Side-chain replacements in a nanobody against a ThuA-like domain-containing protein

The target, a ThuA-like domain-containing protein: MFRIAVYCIDSKLGYGGSILKLLVLSGGRHPYEESTPLLEQFLIGAGHEVLVTEDASVLCDKKKMAGFDSLVFNTRRENLPDFAELAFSKAEQESVTEYISNGGGFVCLHISTCVTDTWPEYHDITGGGWITGTSFHPPYGNFTVNVSNPSHEAVLGIEDFNTDDELYMGLAIKDGNDVFITGTAGEGTYPWGPDRSPTFMPAGTFPLGWTRPFGKGKVFVLLLGHDGKSFESPQFQQMVLNGINIVNS

The starting nanobody, numbered sequentially along its chain: EVQLVESGGRLVRTGGSLRLSCAASGRITSEDLIGWFRQAPGKEREVVAAIMWGSGKTWHADFVKGRFTISRDNAKNTVYLQMNSLKPEDTAVYYCAADSGGDGYGDGYQEWGQGTQVTVSS

Here is the predicted structure of the unmutated complex.
């Protein structure tokens, strides 16, 4: 596509970065009415062409998918008995796997990393993430995000910052991830699970974002991004933009 | 935490209509599910319909599809179940329930109302 640098003739301003066509899959049990409009807004603000949908069946349309440079998940697609149609079908799972392994870029945000019984191979793509029934987090709150690898392209121009979010714990992180941020928590005991039982959560330093290859594709995972307030963070927005560039480089 | 109070259950004739109400109080977040369940004598409780509070997205069980409609009124913190074309098989205690899984409490409906009886006569 010839991008008219519309400002180009404005023209000599030299806007950086690639202009990409992005498919954002949204929906499910998170505050997506808050976060997805913000995501769309800053992706468009960076010059990208963005299609937002909650209809996962689009993933199976190979002709349409070939028109996108990257797939961005901001969605919670657990196998929920009451909303079983939100869970990825086998065909959708295979289509995502094929898209990425053949060179498509993949950006996976927050609970979009959730693995369930219906797609146990998903973490081979993402390198880890939320495991329903196993993973946990302290109450939503403010914590410091530490840049653990300042030379990583995802954190160019970013230093340690505070965020309002959920700090994910109890994750099974696979080998081969290039981690660029972490979060540190003190120990605590919090209500958790269906019966809200007191649950000890350990002190530690936990990965919050990484990149990895998958087949011919590149994957960017960012475990931050619970709600609109989390998405308002300038550092969060910049990391997502950097991640889109990485997975299309 | 959410507290739920159902109302509107009564005796109706086959083919009739009825609207159930579920008044919710306490903290409701955009990721909460509010659902209607029913339990007939001697049967297991079954989900009838559910709604995501923030998005308003709904789900209906196949056995009520086209006859029952779940909805919400955010200003009143109330969820409704509009029940049309009622059949004797719809006779049950109807429960409103909430799943507050967005705060990391996990899966399953944690808060339940007391129930409201619906009886459909021939």
């Amino acid at each position: 596509m010839f991008r008219i640098a519309v400002y180009c003739i404005d023209s000599k301003l030299g806007y950086g970065g690639s202009i990409l066509k992005l498919l954002v899959l949204s929906g499910g049990r998170h505050p997506y009415e808050e976060s997805t409009p913000l995501l769309e807004q800053f992706l468009i603000g960076a010059g990208h062409e963005v299609l937002v949908t909650e209809d996962a069946s689009v993933l199976c349309d190979k002709k349409k998918m070939a028109g996108f440079d990257s797939l961005v998940f901001n969605t919670r697609r657990e196998n929920l008995p009451d909303f079983a149609e939100l869970a990825f079908s086998k065909a959708e799972q295979e289509s995502v796997t094929e898209y990425i392994s053949n060179g498509g870029g993949f950006v996976c945000l927050h609970i979009s990393t959730c693995v369930t019984d219906t797609w146990p191979e998903y973490h081979d793509i993402t390198g880890g993430g939320w495991i329903t029934g196993t993973s946990f987090h302290p109450p939503y709150g403010n914590f410091t995000v530490n840049v653990s690898n300042p030379s990583h392209e995802a954190v160019l121009g970013i230093e340690d910052f505070n965020t309002d979010d959920e700090l994910y714990m109890g994750l099974a992180i696979k080998d081969g991830n290039d981690v660029f941020i972490t979060g540190t928590a003190g120990e605590g005991t919090y209500p958790w699970g269906p019966d809200r039982s007191p649950t000890f959560m350990p002190a530690g330093t936990f990965p919050l974002g990484w990149t990895r290859p998958f087949g011919k594709g590149k994957v960017f995972v960012l475990l931050l991004g619970h709600d609109g307030k989390s998405f308002e963070s300038p550092q969060f927005q910049q990391m997502v933009l950097n991640g889109i560039n990485i997975v299309n480089s | 935490e959410v507290q739920l109070v159902e109302s509107g259950g009564r005796l109706v004739r086959t083919g009739g209509s009825l609207r159930l109400s579920c008044a919710a109080s306490g903290r409701i977040t955009s990721e909460d599910l509010i659902g209607w369940f029913r339990q007939a004598p001697g049967k297991e409780r079954e989900v009838v319909a559910a709604i995501m509070w923030g998005s308003g997205k709904t789900w209906h069980a196949d056995f009520v599809k086209g006859r029952f409609t779940i909805s919400r009124d955010n200003a009143k913190n109330t969820v409704y179940l509009q029940m049309n074309s009622l059949k004797p098989e719809d006779t049950a205690v109807y429960y409103c329930a909430a799943d507050s899984g967005g705060d990391g409490y996990g899966d399953g409906y944690q808060e339940w109302g007391q129930g409201t009886q619906v009886t459909v006569s021939s």

Every structure and binding outcome here was predicted by computer, and none was measured.

1. The first trial put tryptophan in place of Met52 in the binder's CDR2 loop and glutamine in place of Asp103 in CDR3. Met52 had rested against the target's Gly28 and Arg29, while Asp103 had grazed target Trp192. With both replacements, the binder was predicted to bind less readily than the parent sequence. No reliable bound arrangement emerged, so contacts could not show which replacement was responsible.

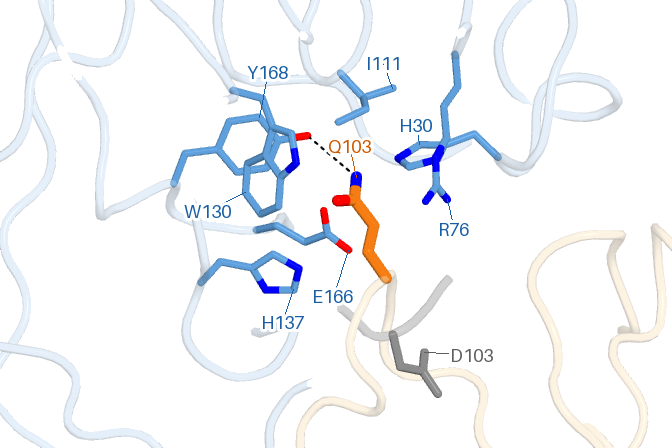
Glutamine (orange) in place of binder Asp103 (gray), with target residues including Arg76, Trp130, His137 and Glu166 in blue. The close-ups each come from a single predicted structure, whose polar contacts are dashed; some don't hold up in repeat predictions, and the text doesn't count them.

2. Next came histidine alone in place of binder Asp103, which had only skimmed target Trp192. Upon this replacement, the modelled complex formed about as readily, and the parent sequence was kept. The histidine brushed the target's His137, Glu166 and His226, apparently trading one marginal contact for others.

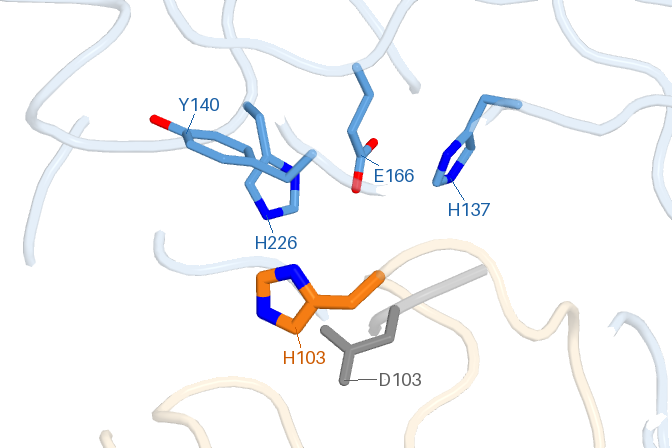
Histidine in place of binder Asp103, with target His137, Tyr140, Glu166 and His226.

3. This trial combined isoleucine in place of Met52 with tryptophan in place of Tyr105 in CDR3. The methionine had lain against target Gly28 and Arg29, and the tyrosine had lightly touched target Trp192, Gly193 and Pro194. Predicted binding got far better, and the variant became the parent sequence. Ile52 sat against the target's Arg29 and Phe83, and Trp105 against its Gly133, Gly193 and Pro194. A branched hydrophobic side chain may have suited the first site and a broader ring the second, but neither could be credited separately.

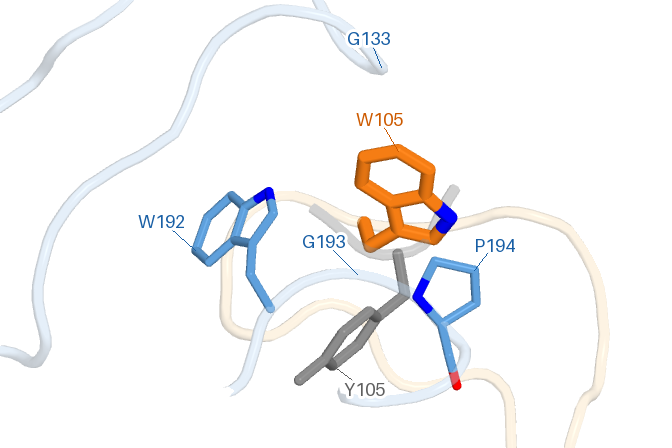
Tryptophan in place of binder Tyr105, with the old binder laid onto the new pose beside target Gly133, Trp192, Gly193 and Pro194.

4. The binder received aspartate in place of Glu31 in CDR1 and glycine in place of Trp105. Glu31 had contacted and hydrogen-bonded to target Arg29 and His30, close to the like charge of target Glu166. Trp105 had covered target Gly133, Gly193 and Pro194. The pair rendered the binder less potent in the prediction and was dropped. Asp31 kept a backbone hydrogen bond to target Arg29 but lost the bond to His30, and Gly105 found no lasting contact. Either the shorter acid or the missing ring could have been the cause.

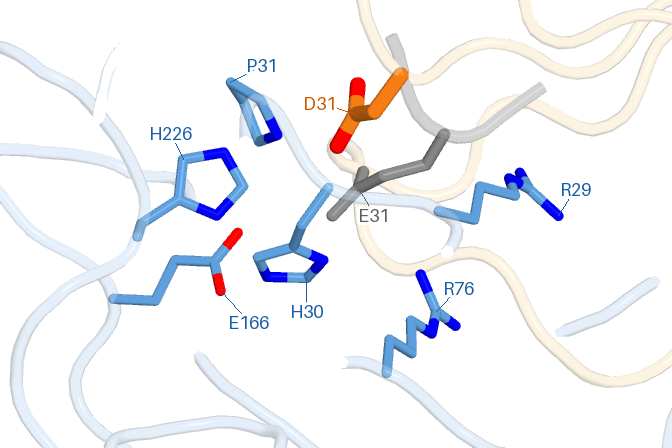
Aspartate in place of binder Glu31, with target residues including Arg29, His30, Pro31 and Glu166.

5. Serine went in place of Ala50, a CDR2 residue that had touched target Asp82. The verdict was improved predicted binding, and Ser50 joined the parent sequence. It preserved that contact and added a hydrogen bond to the same aspartate, which the binder's framework Val47 now touched too. A small hydroxyl group probably gave the carboxylate a partner without crowding it.

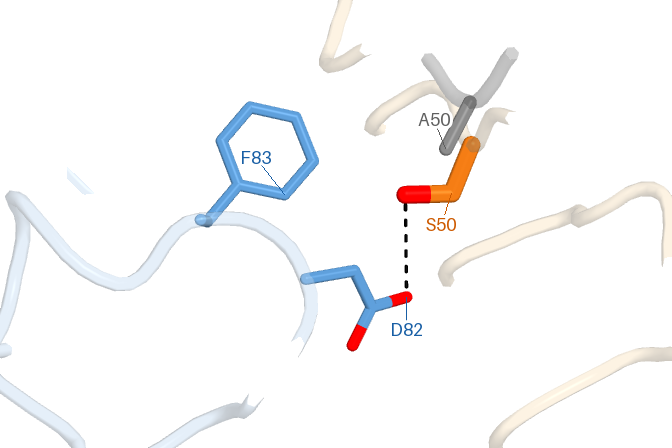
Serine in place of binder Ala50, with target Asp82 and Phe83.

6. This trial put asparagine in place of Trp59 in CDR2, whose ring had leaned on target Asp82 and Phe83. Compared with the parent sequence, the variant's computed binding was judged worse, so Trp59 stayed. Asn59 still touched target Phe83 and hydrogen-bonded to the backbone of Asp82. That bond apparently could not make up for losing a broad aromatic surface.

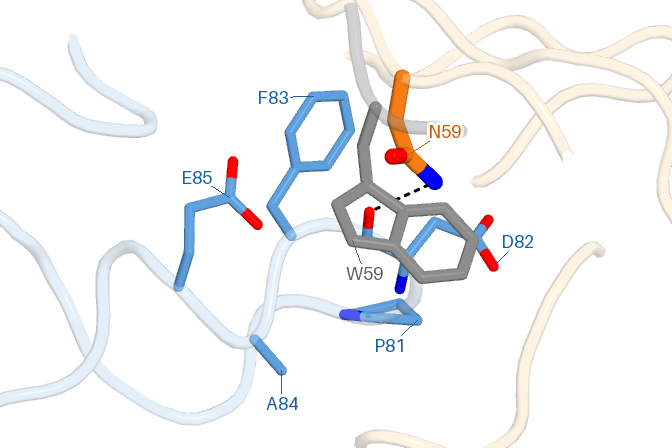
Asparagine in place of binder Trp59, with the target stretch from Pro81 to Glu85.

7. Glutamine in place of Glu31 came together with isoleucine in place of Gln110 in CDR3. Glu31 had lain along target Arg29, His30 and Pro31, hydrogen-bonding to the histidine, and Gln110 had met target Pro194. So altered, the binder was expected to bind far less readily, and neither replacement was kept. The binder shifted on the target, Gln31 lost the bond to the histidine, and Ile110 gained a backbone hydrogen bond to target Arg196. Binder Ser50 also fitted less closely against target Asp82, suggesting that the disturbance spread beyond the replaced residues.

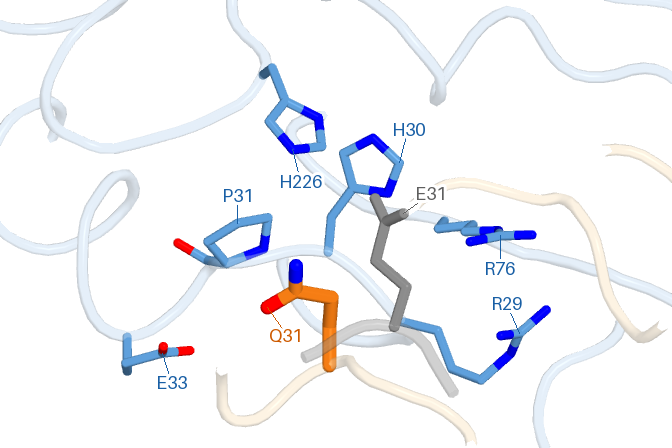
Glutamine in place of binder Glu31, with target residues including Arg29, His30 and Pro31.

8. Threonine was tried in place of binder Asp103, which had sat near another negative charge, target Glu166. Upon this replacement, the predicted complex formed about as readily, leaving the parent sequence unchanged. Thr103 only grazed target Trp192. Any relief from repulsion may have been offset by lost contacts, including a backbone hydrogen bond between binder Gly104 and target Gly193.

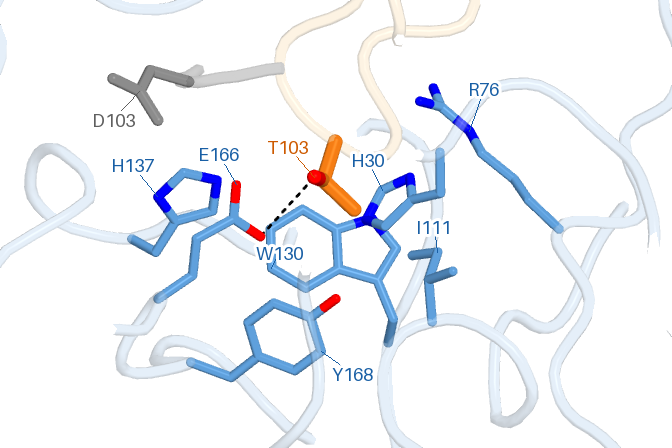
Threonine in place of binder Asp103, with the old binder laid onto the new pose and target residues including Trp130, His137 and Glu166.

9. The binder took glutamate in place of Trp59 and methionine in place of Gln110. The tryptophan had contacted target Asp82 and Phe83, and the glutamine target Pro194. When it came to this pair, modelled binding got far worse, and both were discarded. Glu59 still met target Phe83 and Met110 made a backbone hydrogen bond to target Arg196, but the binder moved and its Ser50 lost hold of target Asp82. A new acid near that aspartate may have been repelled. However, trial 7 had also replaced Gln110 and shifted the binder, so either position could have contributed.

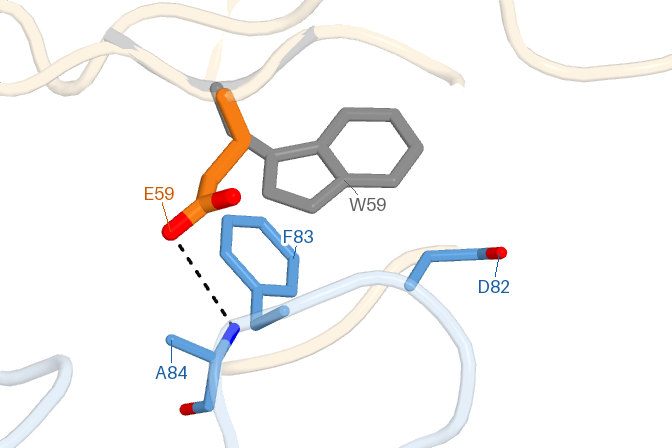
Glutamate in place of binder Trp59, with the old binder laid onto the new pose beside target Asp82, Phe83 and Ala84.

10. Aspartate in place of Glu31 and glycine in place of Trp105 returned, now in the binder carrying Ser50. Here Glu31 had touched target Arg29, His30 and Pro31, and Trp105 had nestled among target Arg76, Ile111, Trp130 and Thr132. The pair again made the binder less potent in the prediction, and the parent sequence stood. Asp31 kept its neighbours without the hydrogen bond to target His30, while Gly105 scarcely reached target Trp192. Losing the ring's contacts was a plausible cause, though this trial could not isolate it.

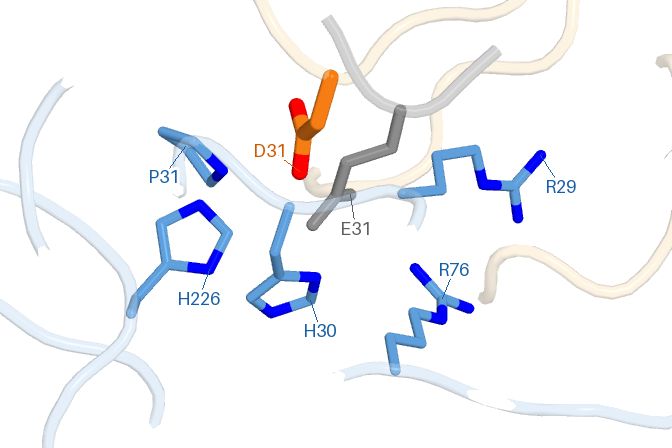
Aspartate in place of binder Glu31, with target Arg29, His30, Pro31, Arg76 and His226.

11. Tyrosine went in place of Asp107, a CDR3 residue with no consistent target contact. The verdict was improved computed binding, and Tyr107 entered the parent sequence. It lay against target Leu80, Pro81 and Asp82 and hydrogen-bonded to the aspartate, while other CDR3 contacts rearranged. Tyrosine likely suited this target loop by offering a ring to its nonpolar residues and a hydroxyl to its acid.

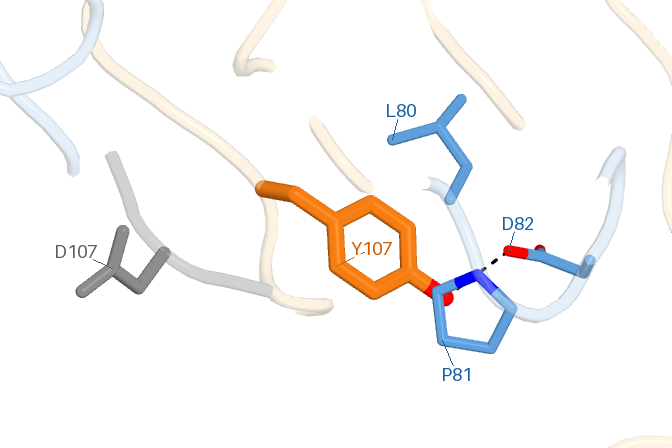
Tyrosine in place of binder Asp107, with target Leu80, Pro81 and Asp82.

12. Aspartate in place of binder Glu31 was then tried alone. The glutamate had contacted target Arg29, His30 and Pro31 and now hydrogen-bonded to target His226. The variant's predicted binding was judged about equivalent, and Glu31 remained. Asp31 lost the hydrogen bond but kept the other contacts, which apparently sufficed. This pointed to glycine at binder position 105 as the likelier liability in trials 4 and 10, although their parent sequences differed.

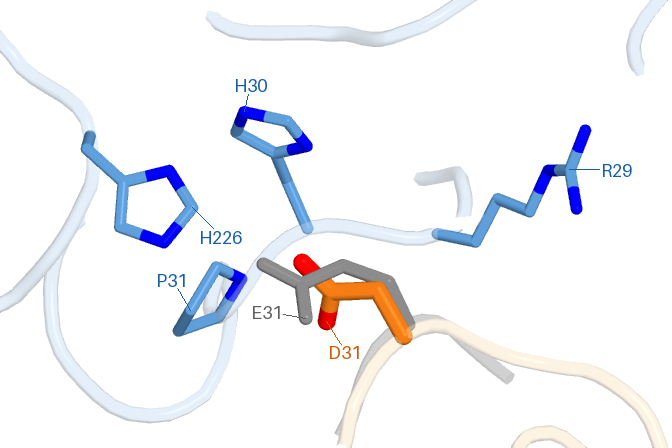
Aspartate in place of binder Glu31, with target Arg29, His30, Pro31 and His226.

13. This trial put valine in place of Thr58 in CDR2, which had only brushed target Phe83. Carrying valine, the binder was predicted to bind much as before, and the parent sequence was retained. Val58 made the same faint contact, so exchanging a hydroxyl for a methyl probably mattered little at this fringe position.

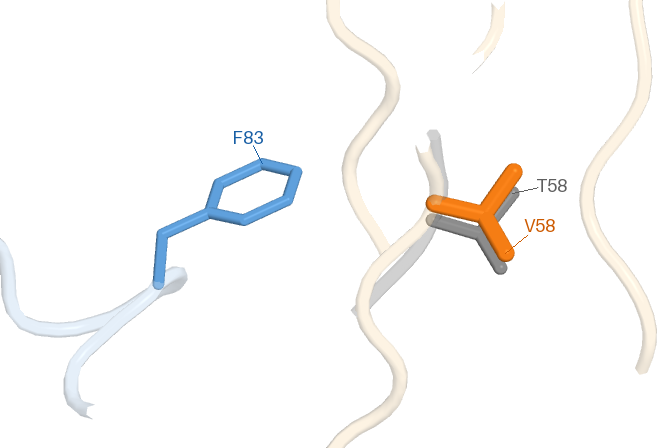
Valine in place of binder Thr58, with target Phe83.

14. Valine went in place of binder Ile52, which had bridged target Arg29 and Phe83. Upon this replacement, the modelled complex formed far less readily, so Ile52 stayed. No dependable bound structure remained to explain why. Valine may have been too short for a site that accommodated isoleucine and methionine.

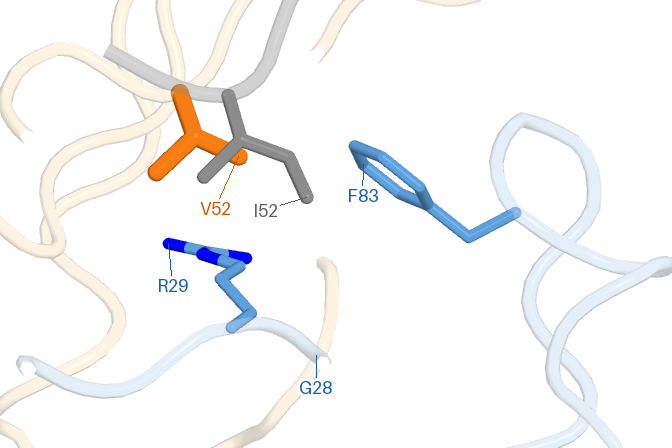
Valine in place of binder Ile52, with target Gly28, Arg29 and Phe83.

The best design came from trial 11 and carried Ser50, Ile52, Trp105 and Tyr107. It was predicted to bind far better than the starting nanobody, with a confidently modelled interface.

Its sequence: EVQLVESGGRLVRTGGSLRLSCAASGRITSEDLIGWFRQAPGKEREVVASIIWGSGKTWHADFVKGRFTISRDNAKNTVYLQMNSLKPEDTAVYYCAADSGGDGWGYGYQEWGQGTQVTVSS

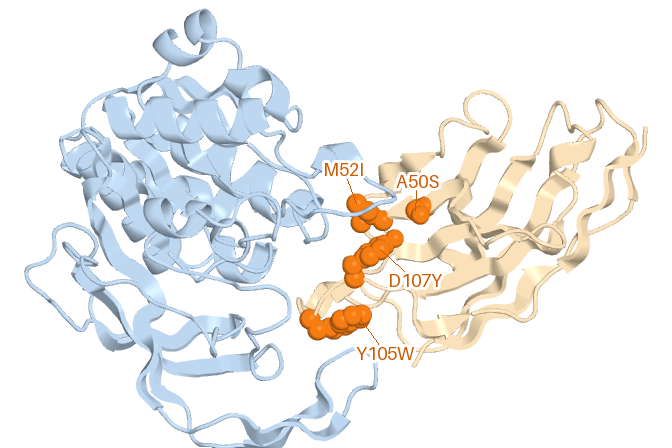
The whole final complex, with the target pale blue, the binder pale orange and the side chains that differ from the start as orange spheres.

The predictions favored a binder built around the target's Arg29, Asp82 and Phe83. Binder Leu33 and Ile52 each spanned the arginine and phenylalanine, and binder Asp99 formed a salt bridge with the arginine. Target Asp82 suited hydroxyl-bearing partners, supplied by binder Ser50, Tyr107 and Tyr109. Large aromatic side chains were favored at binder position 59 and, on evidence from paired replacements only, at 105. Binder positions 31, 58 and 103 tolerated the single replacements tried.

The changes to avoid in the binder, by these predictions, were shortening Ile52 and trading Trp59 for a smaller polar residue. Less certainly, because they came in pairs, the predictions also argued against tryptophan at 52, an acid at 59, glycine at 105 and replacing Gln110.